Antibody design against bacterial DNA polymerase subunit beta

The target, bacterial DNA polymerase subunit beta: MSRTFRDLSEEEIKKYREALVKREKERKKAVERRFHKAWDLVRKMSKILHEKYHAKEVIVFGSMIDLSCFNEWSDIDIAIVGIPDDLYFKAVAEILSMSEDFDIDIVDVESCSESLKKVIMEKGIRI

The starting antibody Fv, numbered sequentially along each chain: VH: QVQLVQSGAEVKKPGSSVKVSCKASGGSFYFRSVSWVRQAPGQGLEWMGGITLFFDTTNYAQKFQGRVTITADESSAYMELSSLRSEDTAVYYCATSRNLRITTKFEYWGQGTLVTVSS VL: DIQMTQSPSTLSASVGDRVTITCRASQNGILDVAWYQQKPGKAPNLLIYKASNLHTGVPSRFSGSGSGTEFTLTISSLQPDDLATYYCQQSNNGNTFGQGTKVEVK

Predicted structure:
Amino acid sequence: MSRTFRDLSEEEIKKYREALVKREKERKKAVERRFHKAWDLVRKMSKILHEKYHAKEVIVFGSMIDLSCFNEWSDIDIAIVGIPDDLYFKAVAEILSMSEDFDIDIVDVESCSESLKKVIMEKGIRI
Amino acid sequence: QVQLVQSGAEVKKPGSSVKVSCKASGGSFYFRSVSWVRQAPGQGLEWMGGITLFFDTTNYAQKFQGRVTITADESSAYMELSSLRSEDTAVYYCATSRNLRITTKFEYWGQGTLVTVSS
Amino acid sequence: DIQMTQSPSTLSASVGDRVTITCRASQNGILDVAWYQQKPGKAPNLLIYKASNLHTGVPSRFSGSGSGTEFTLTISSLQPDDLATYYCQQSNNGNTFGQGTKVEVK
Repeated sequence: MSRTFRDLSEEEIKKYREALVKREKERKKAVERRFHKAWDLVRKMSKILHEKYHAKEVIVFGSMIDLSCFNEWSDIDIAIVGIPDDLYFKAVAEILSMSEDFDIDIVDVESCSESLKKVIMEKGIRI
Repeated sequence: QVQLVQSGAEVKKPGSSVKVSCKASGGSFYFRSVSWVRQAPGQGLEWMGGITLFFDTTNYAQKFQGRVTITADESSAYMELSSLRSEDTAVYYCATSRNLRITTKFEYWGQGTLVTVSS
Repeated sequence: DIQMTQSPSTLSASVGDRVTITCRASQNGILDVAWYQQKPGKAPNLLIYKASNLHTGVPSRFSGSGSGTEFTLTISSLQPDDLATYYCQQSNNGNTFGQGTKVEVK
């Protein structure tokens, strides 16, 4: 037997540790690229919502605010204020069509729960 | 894990300005907010202001509005305090968060920079 | 400005004791409170955020609770290494720290 359990354990532990560090670095970089992509997309959405659909405010909230909470499965969470009622569903349909890579959660601030409204208004970022 | 290394201690005369630097290693400031917090000898912590580089926005505590300027790039943040008085003698910390809001928790702190203002 | 008032200012306890530090906000509706530990001559370290979430690497003997106006930091079994000054911070409107609580180990 060319390998002893002790020798393989020490070398295997070092190799395993090095592999874990490498995988975590790659995962963090991928998450950061996804975060950047999400924000690029949301800026495009915000422009459409303000200019075409007359939104008074577009507010990003949830995990997009805090990179430590953002991961490979994170949604785009946006809240909207002031789109005319007759344009709202058209606006939502257009925004939802803009991405295949993200689930998009769209909230009408004027009709959501008071607890959610408080979080959006206090913790969100207006764009 | 980001690490923050600040510039060295400074001794200043009243009426002058000081600029303290904070360098990030093991990460960047691009997706982070950066704040400056000071602590006078024997006193508590006092938030001065902060910046979010991604939005190029700053927010200053009202007490320091007009005397403090905070700037940053991806690797470094700076705090300049002008019209110094003896009451500005303190340890100045930079602190950062992965939250894009300036009003947030402070996850990582620099080692502090002592600024002494004396005639 | 939202003021954060800590109590007590100084606390002396024995190893193994349960220690509780209270922070009271001057306004209702506070959601984001963080707690920091600062050892002499060192920068603060984050312990707790959003009132009750333990920061990565912080020992499980630390916990936080509260909402609205009253928030607590609890050390379930005080250790010698816990000699420090503790600060609360609200981040709902601006960033405001409490005045600190110095914990001494008997």

All structures and binding effects here were computed rather than measured, and could be mistaken.

1. Heavy-chain Asn99→His made predicted binding far weaker. In the starting design, this CDR-H3 asparagine lay against target Ile65 and Asp66 and hydrogen-bonded to the aspartate. The variant could not be placed reliably on the target, so a poor fit of the larger ring is only an inference.

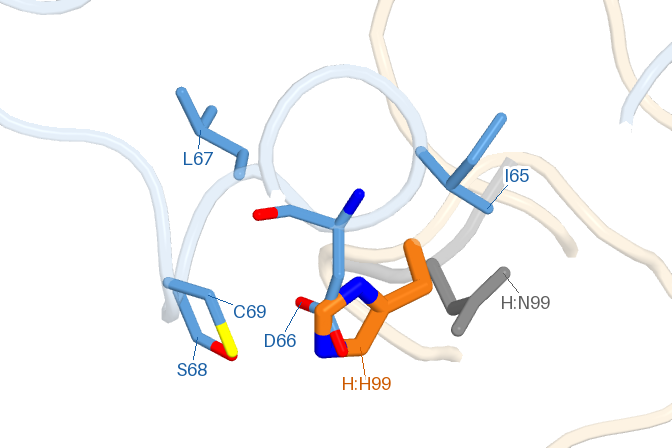
Heavy-chain Asn99→His laid onto the earlier pose near target Ile65, Asp66 and Leu67, with the old side chain gray, the new one orange and target residues blue. Each close-up shows one of several predicted models, with close polar atoms joined by dashes; some don't hold up in repeat predictions, and the text doesn't count them.

2. With heavy-chain Asn99→Leu, computed binding went down sharply. Again no dependable pose emerged. Leucine is branched like asparagine but bulkier and nonpolar, which may make it a poor neighbor for the charged target Asp66.

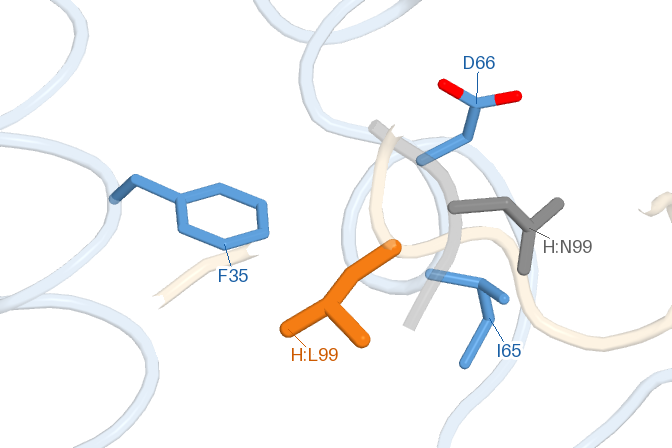
Heavy-chain Asn99→Leu laid onto the earlier pose near target Phe35, Ile65 and Asp66.

3. Light-chain Ser91→Arg, in CDR-L3, was far inferior by the score. The serine had only grazed target Lys123, and the variant's placement was uncertain. A long, positive side chain beside that lysine would plausibly bring repulsion and crowding.

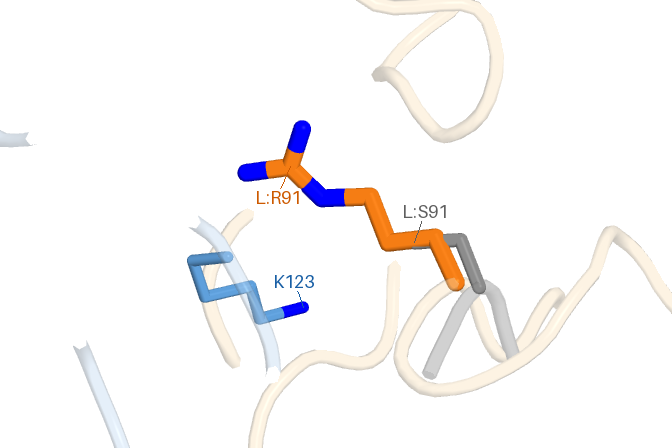
Light-chain Ser91→Arg laid onto the earlier pose near target Lys123.

4. Heavy-chain Arg98→Ser was predicted to stabilize the complex, and the variant became the current lead. The CDR-H3 arginine had rested against target Leu67 and Ser68. Serine kept the backbone-to-backbone hydrogen bond with Leu67 and added hydrogen bonds to target Asp66 and Ser68, while heavy-chain Phe54 gained a backbone hydrogen bond to target Arg43. A short hydroxyl side chain appears better placed to reach these polar groups.

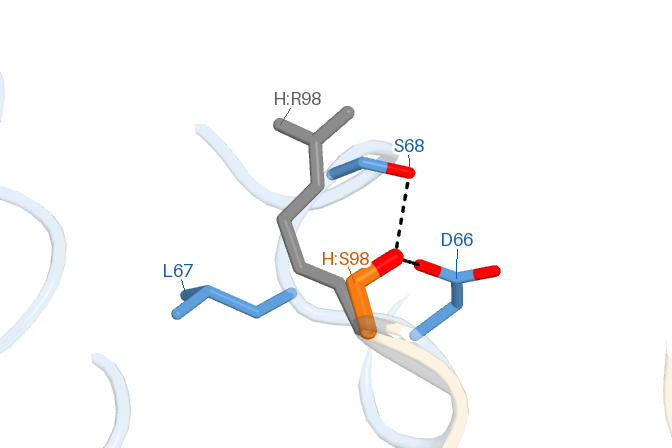
Heavy-chain Arg98→Ser with target Asp66, Leu67 and Ser68.

5. Heavy-chain Asn99→Tyr was predicted to destabilize the complex severely, and gave no trustworthy pose. In the current lead, Asn99 touched target Ile65 and Asp66 without its earlier hydrogen bond. Losing that bond therefore could not account for this result, and the bulk of the ring was a likelier cause.

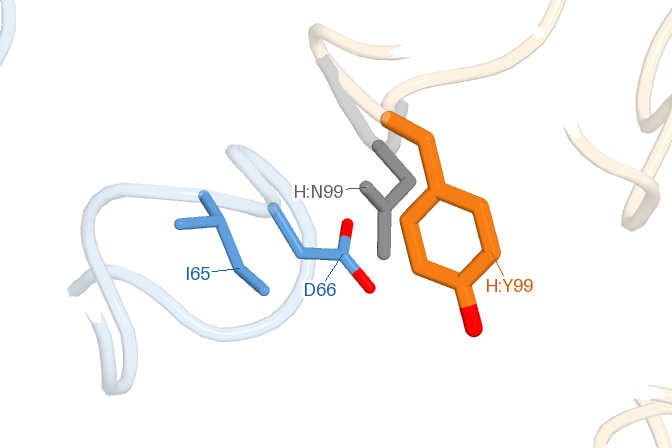
Heavy-chain Asn99→Tyr with target Ile65 and Asp66.

6. Computed binding went up with light-chain Ser91→Asp, which was carried forward. Serine by then made a backbone hydrogen bond to target Lys123, whereas aspartate formed a salt bridge with it. Heavy-chain Leu100 and Lys105 and light-chain Leu31 also gained contacts, and heavy-chain Glu107 no longer lay close to the like-charged target Asp66. Read alongside step 3, this suggested that position 91 favors a charge opposite to that of Lys123.

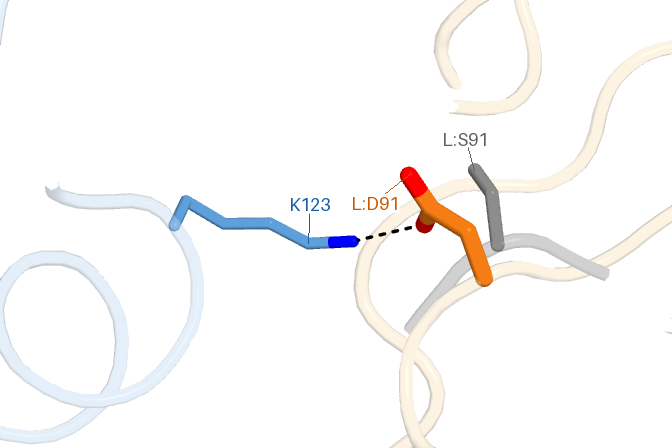
Light-chain Ser91→Asp with target Lys123.

7. Heavy-chain Asn99→Tyr, repeated on the updated lead, was again far inferior by the score. Tyrosine touched target Asp66 as asparagine had, but heavy-chain Leu100 and Arg101 lost their packing against target Ile65, and light-chain Asp32 lost its salt bridge to target Lys123. The ring seemed to fit only by disturbing its neighbors.

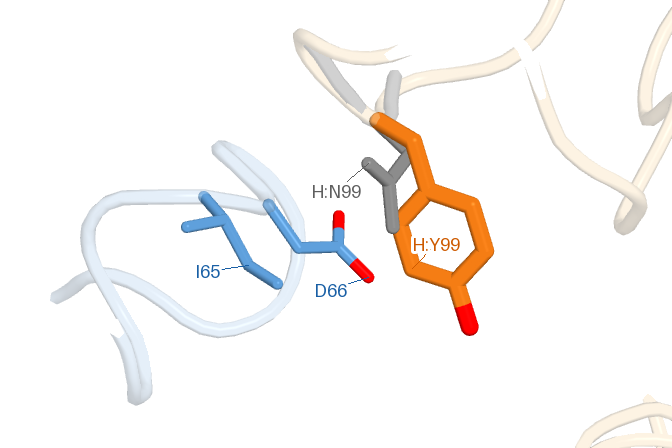
Heavy-chain Asn99→Tyr with target Ile65 and Asp66.

8. Predicted binding was weaker after heavy-chain Phe31→Val. This CDR-H1 phenylalanine had nestled against target Phe35, His36 and Leu67. Valine still reached His36 and Leu67 and picked up target Glu32, but lost Phe35. The smaller side chain probably covered this largely nonpolar patch less well than an aromatic ring.

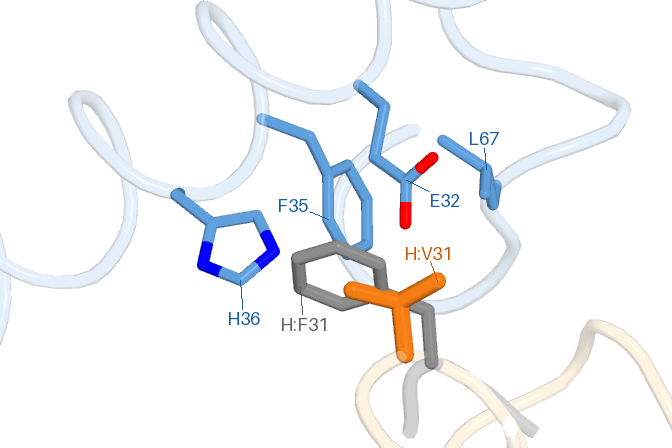
Heavy-chain Phe31→Val with target Glu32, Phe35, His36 and Leu67.

9. Light-chain Leu31→Arg brought computed binding down. The CDR-L1 leucine had lain along target Lys118, Val119, Glu122 and Lys123, a helical surface where even the charged residues offer nonpolar stems. Arginine merely brushed the first three, and light-chain Asn92 lost its hydrogen bonds to Glu122 and Lys123. Heavy-chain Phe31 gained contact with target Glu32, but poorer packing and a positive charge near the lysines presumably outweighed that.

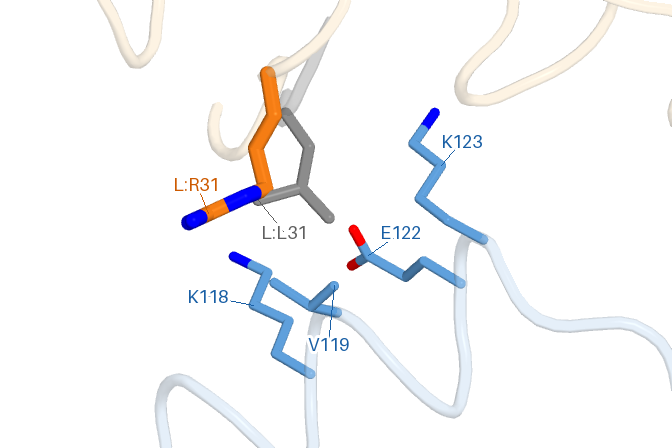
Light-chain Leu31→Arg with target Lys118, Val119, Glu122 and Lys123.

10. Heavy-chain Lys105→Tyr, in CDR-H3, was superior by the score and became the current lead. Lysine had made a salt bridge with target Asp66 and a hydrogen bond to target Ser68. Tyrosine hydrogen-bonded to Asp66 instead, and heavy-chain Asn99 regained its own bond to that residue. Meanwhile, heavy-chain Leu100 lost its packing against target Ile65, and light-chain Asn92 its bond to target Lys123. This exchange did not clearly explain the gain, though neutral donors may suit an aspartate that light-chain Lys50 could still pair with.

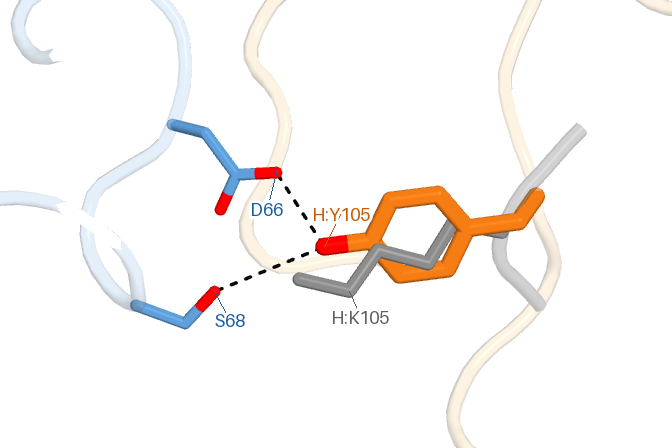
Heavy-chain Lys105→Tyr with target Asp66 and Ser68.

11. Light-chain Gly29→Ser left predicted binding about the same, and was not kept. Both residues made a backbone hydrogen bond to target Lys118. That CDR-L1 contact needed no side chain, so the added hydroxyl apparently contributed little.

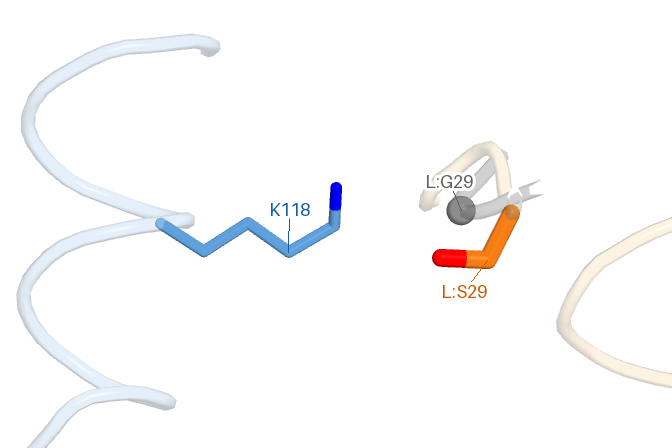
Light-chain Gly29→Ser with target Lys118.

12. Heavy-chain Phe54→Met scored about level with the current lead, which stayed in place. The CDR-H2 phenylalanine had leaned on target Trp39 and Arg43, with a backbone hydrogen bond to the latter. Methionine retained only Trp39, while heavy-chain Leu100 recovered its packing against target Ile65. The changes may have offset each other, or nonpolar contact with Trp39 may be what matters most here.

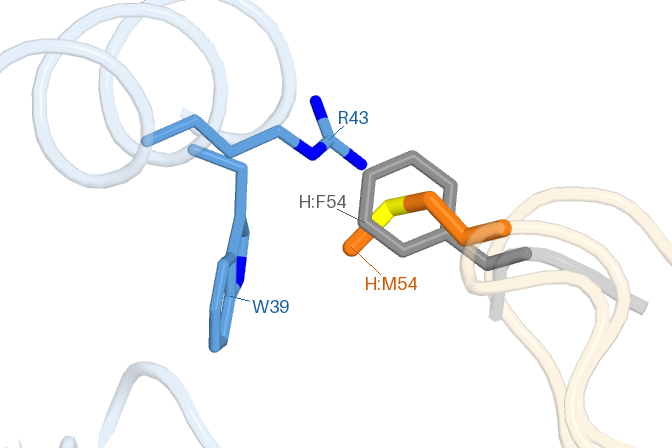
Heavy-chain Phe54→Met with target Trp39 and Arg43.

13. Computed binding hardly moved with light-chain Lys50→Arg, and the CDR-L2 lysine was retained. Its salt bridge to target Asp66 gave way to glancing contact with target Asp66 and Cys69. In CDR-L1, light-chain Ile30 gained contacts with target Lys118, Val119 and Glu122, while light-chain Gly29 and Leu31 lost some along the same helix. The preserved charge and this reshuffling perhaps made up for the missing bridge.

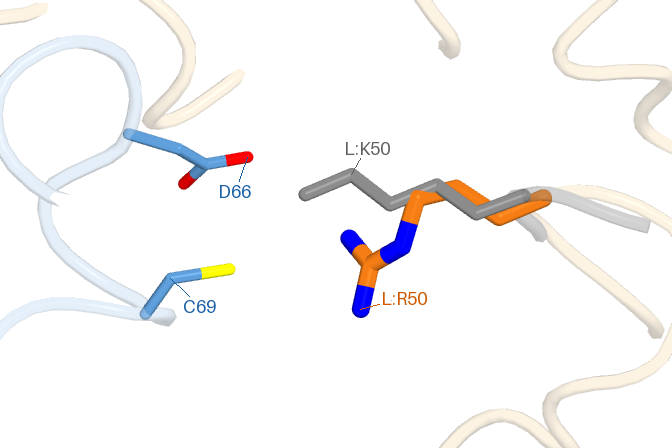
Light-chain Lys50→Arg with target Asp66 and Cys69.

14. Heavy-chain Leu100→Trp, in CDR-H3, was predicted to destabilize the complex greatly. Like leucine, tryptophan sat against target Phe35 and Trp39 and made a backbone-to-backbone hydrogen bond with target Ile65. The contacts thus did not explain the drop, although the large indole may have strained a space suited to leucine.

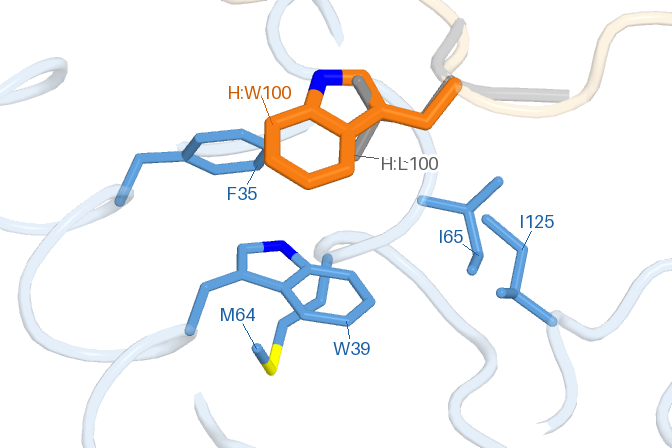
Heavy-chain Leu100→Trp with target Phe35, Trp39, Met64, Ile65 and Ile125.

15. Heavy-chain Phe55→Tyr, in CDR-H2, gave weaker predicted binding. Both rings pressed against target Trp39 and Ile125, so the contacts offered no direct explanation. The hydroxyl gained no hydrogen bond to the target and may have been costly to place in nonpolar surroundings.

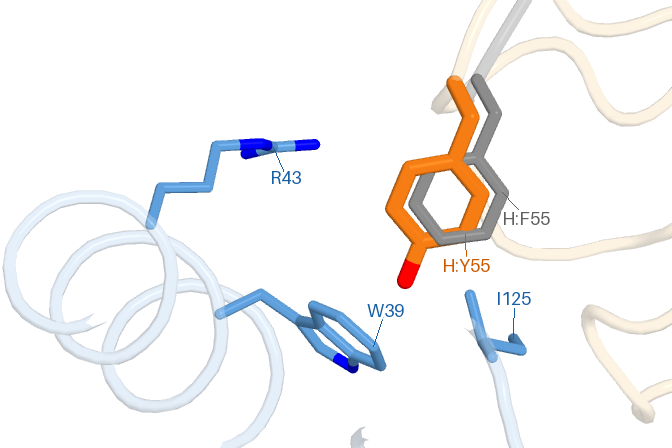
Heavy-chain Phe55→Tyr with target Trp39, Arg43 and Ile125.

16. Heavy-chain Tyr30→His was roughly equivalent by the score, and was not adopted. The CDR-H1 tyrosine had rested on target His36, which the smaller ring only skimmed. Close packing at this position therefore seemed to add little.

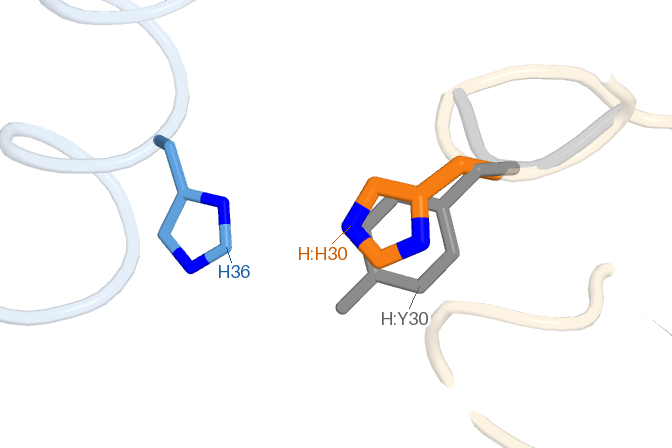
Heavy-chain Tyr30→His with target His36.

The best design overall was the lead from step 10, combining heavy-chain Arg98→Ser/Lys105→Tyr with light-chain Ser91→Asp. It was far superior to the starting design by the score, and its interface was predicted with confidence.

Its sequence: VH: QVQLVQSGAEVKKPGSSVKVSCKASGGSFYFRSVSWVRQAPGQGLEWMGGITLFFDTTNYAQKFQGRVTITADESSAYMELSSLRSEDTAVYYCATSSNLRITTYFEYWGQGTLVTVSS VL: DIQMTQSPSTLSASVGDRVTITCRASQNGILDVAWYQQKPGKAPNLLIYKASNLHTGVPSRFSGSGSGTEFTLTISSLQPDDLATYYCQQDNNGNTFGQGTKVEVK

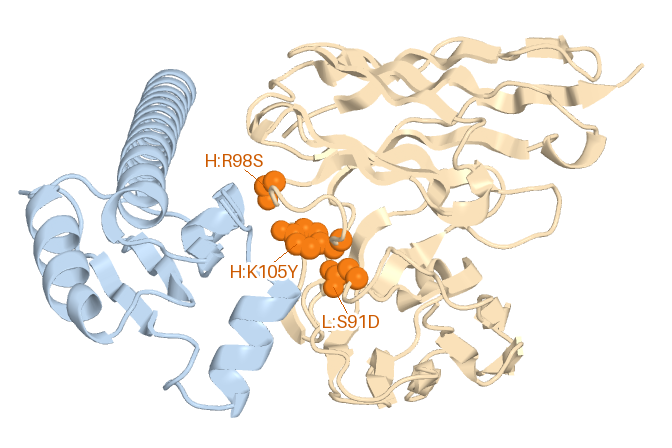
The whole final complex, with the target pale blue, the binder pale orange and the side chains that differ from the start as orange spheres.

Around target Asp66 and Ser68, the predictions favored neutral hydrogen-bonding side chains on the heavy chain: a small serine at 98, a compact asparagine at 99 and a tyrosine at 105. Target Lys123 was best met by negative charge, with light-chain Asp91 joining Asp32. Nonpolar packing carried much of the rest, with heavy-chain Phe31 and Leu100 against target Phe35, heavy-chain Phe55 and Leu100 against target Trp39, and light-chain Leu31 along the helix bearing target Val119. Heavy-chain positions 30 and 54 and light-chain positions 29 and 50 tolerated the similar residues tried.

The predictions argued against arginine at light-chain 31 or 91, near the target's lysines. On the heavy chain, they disfavored bulkier replacements for Asn99 or Leu100, shrinking Phe31 to valine, and adding a hydroxyl to Phe55.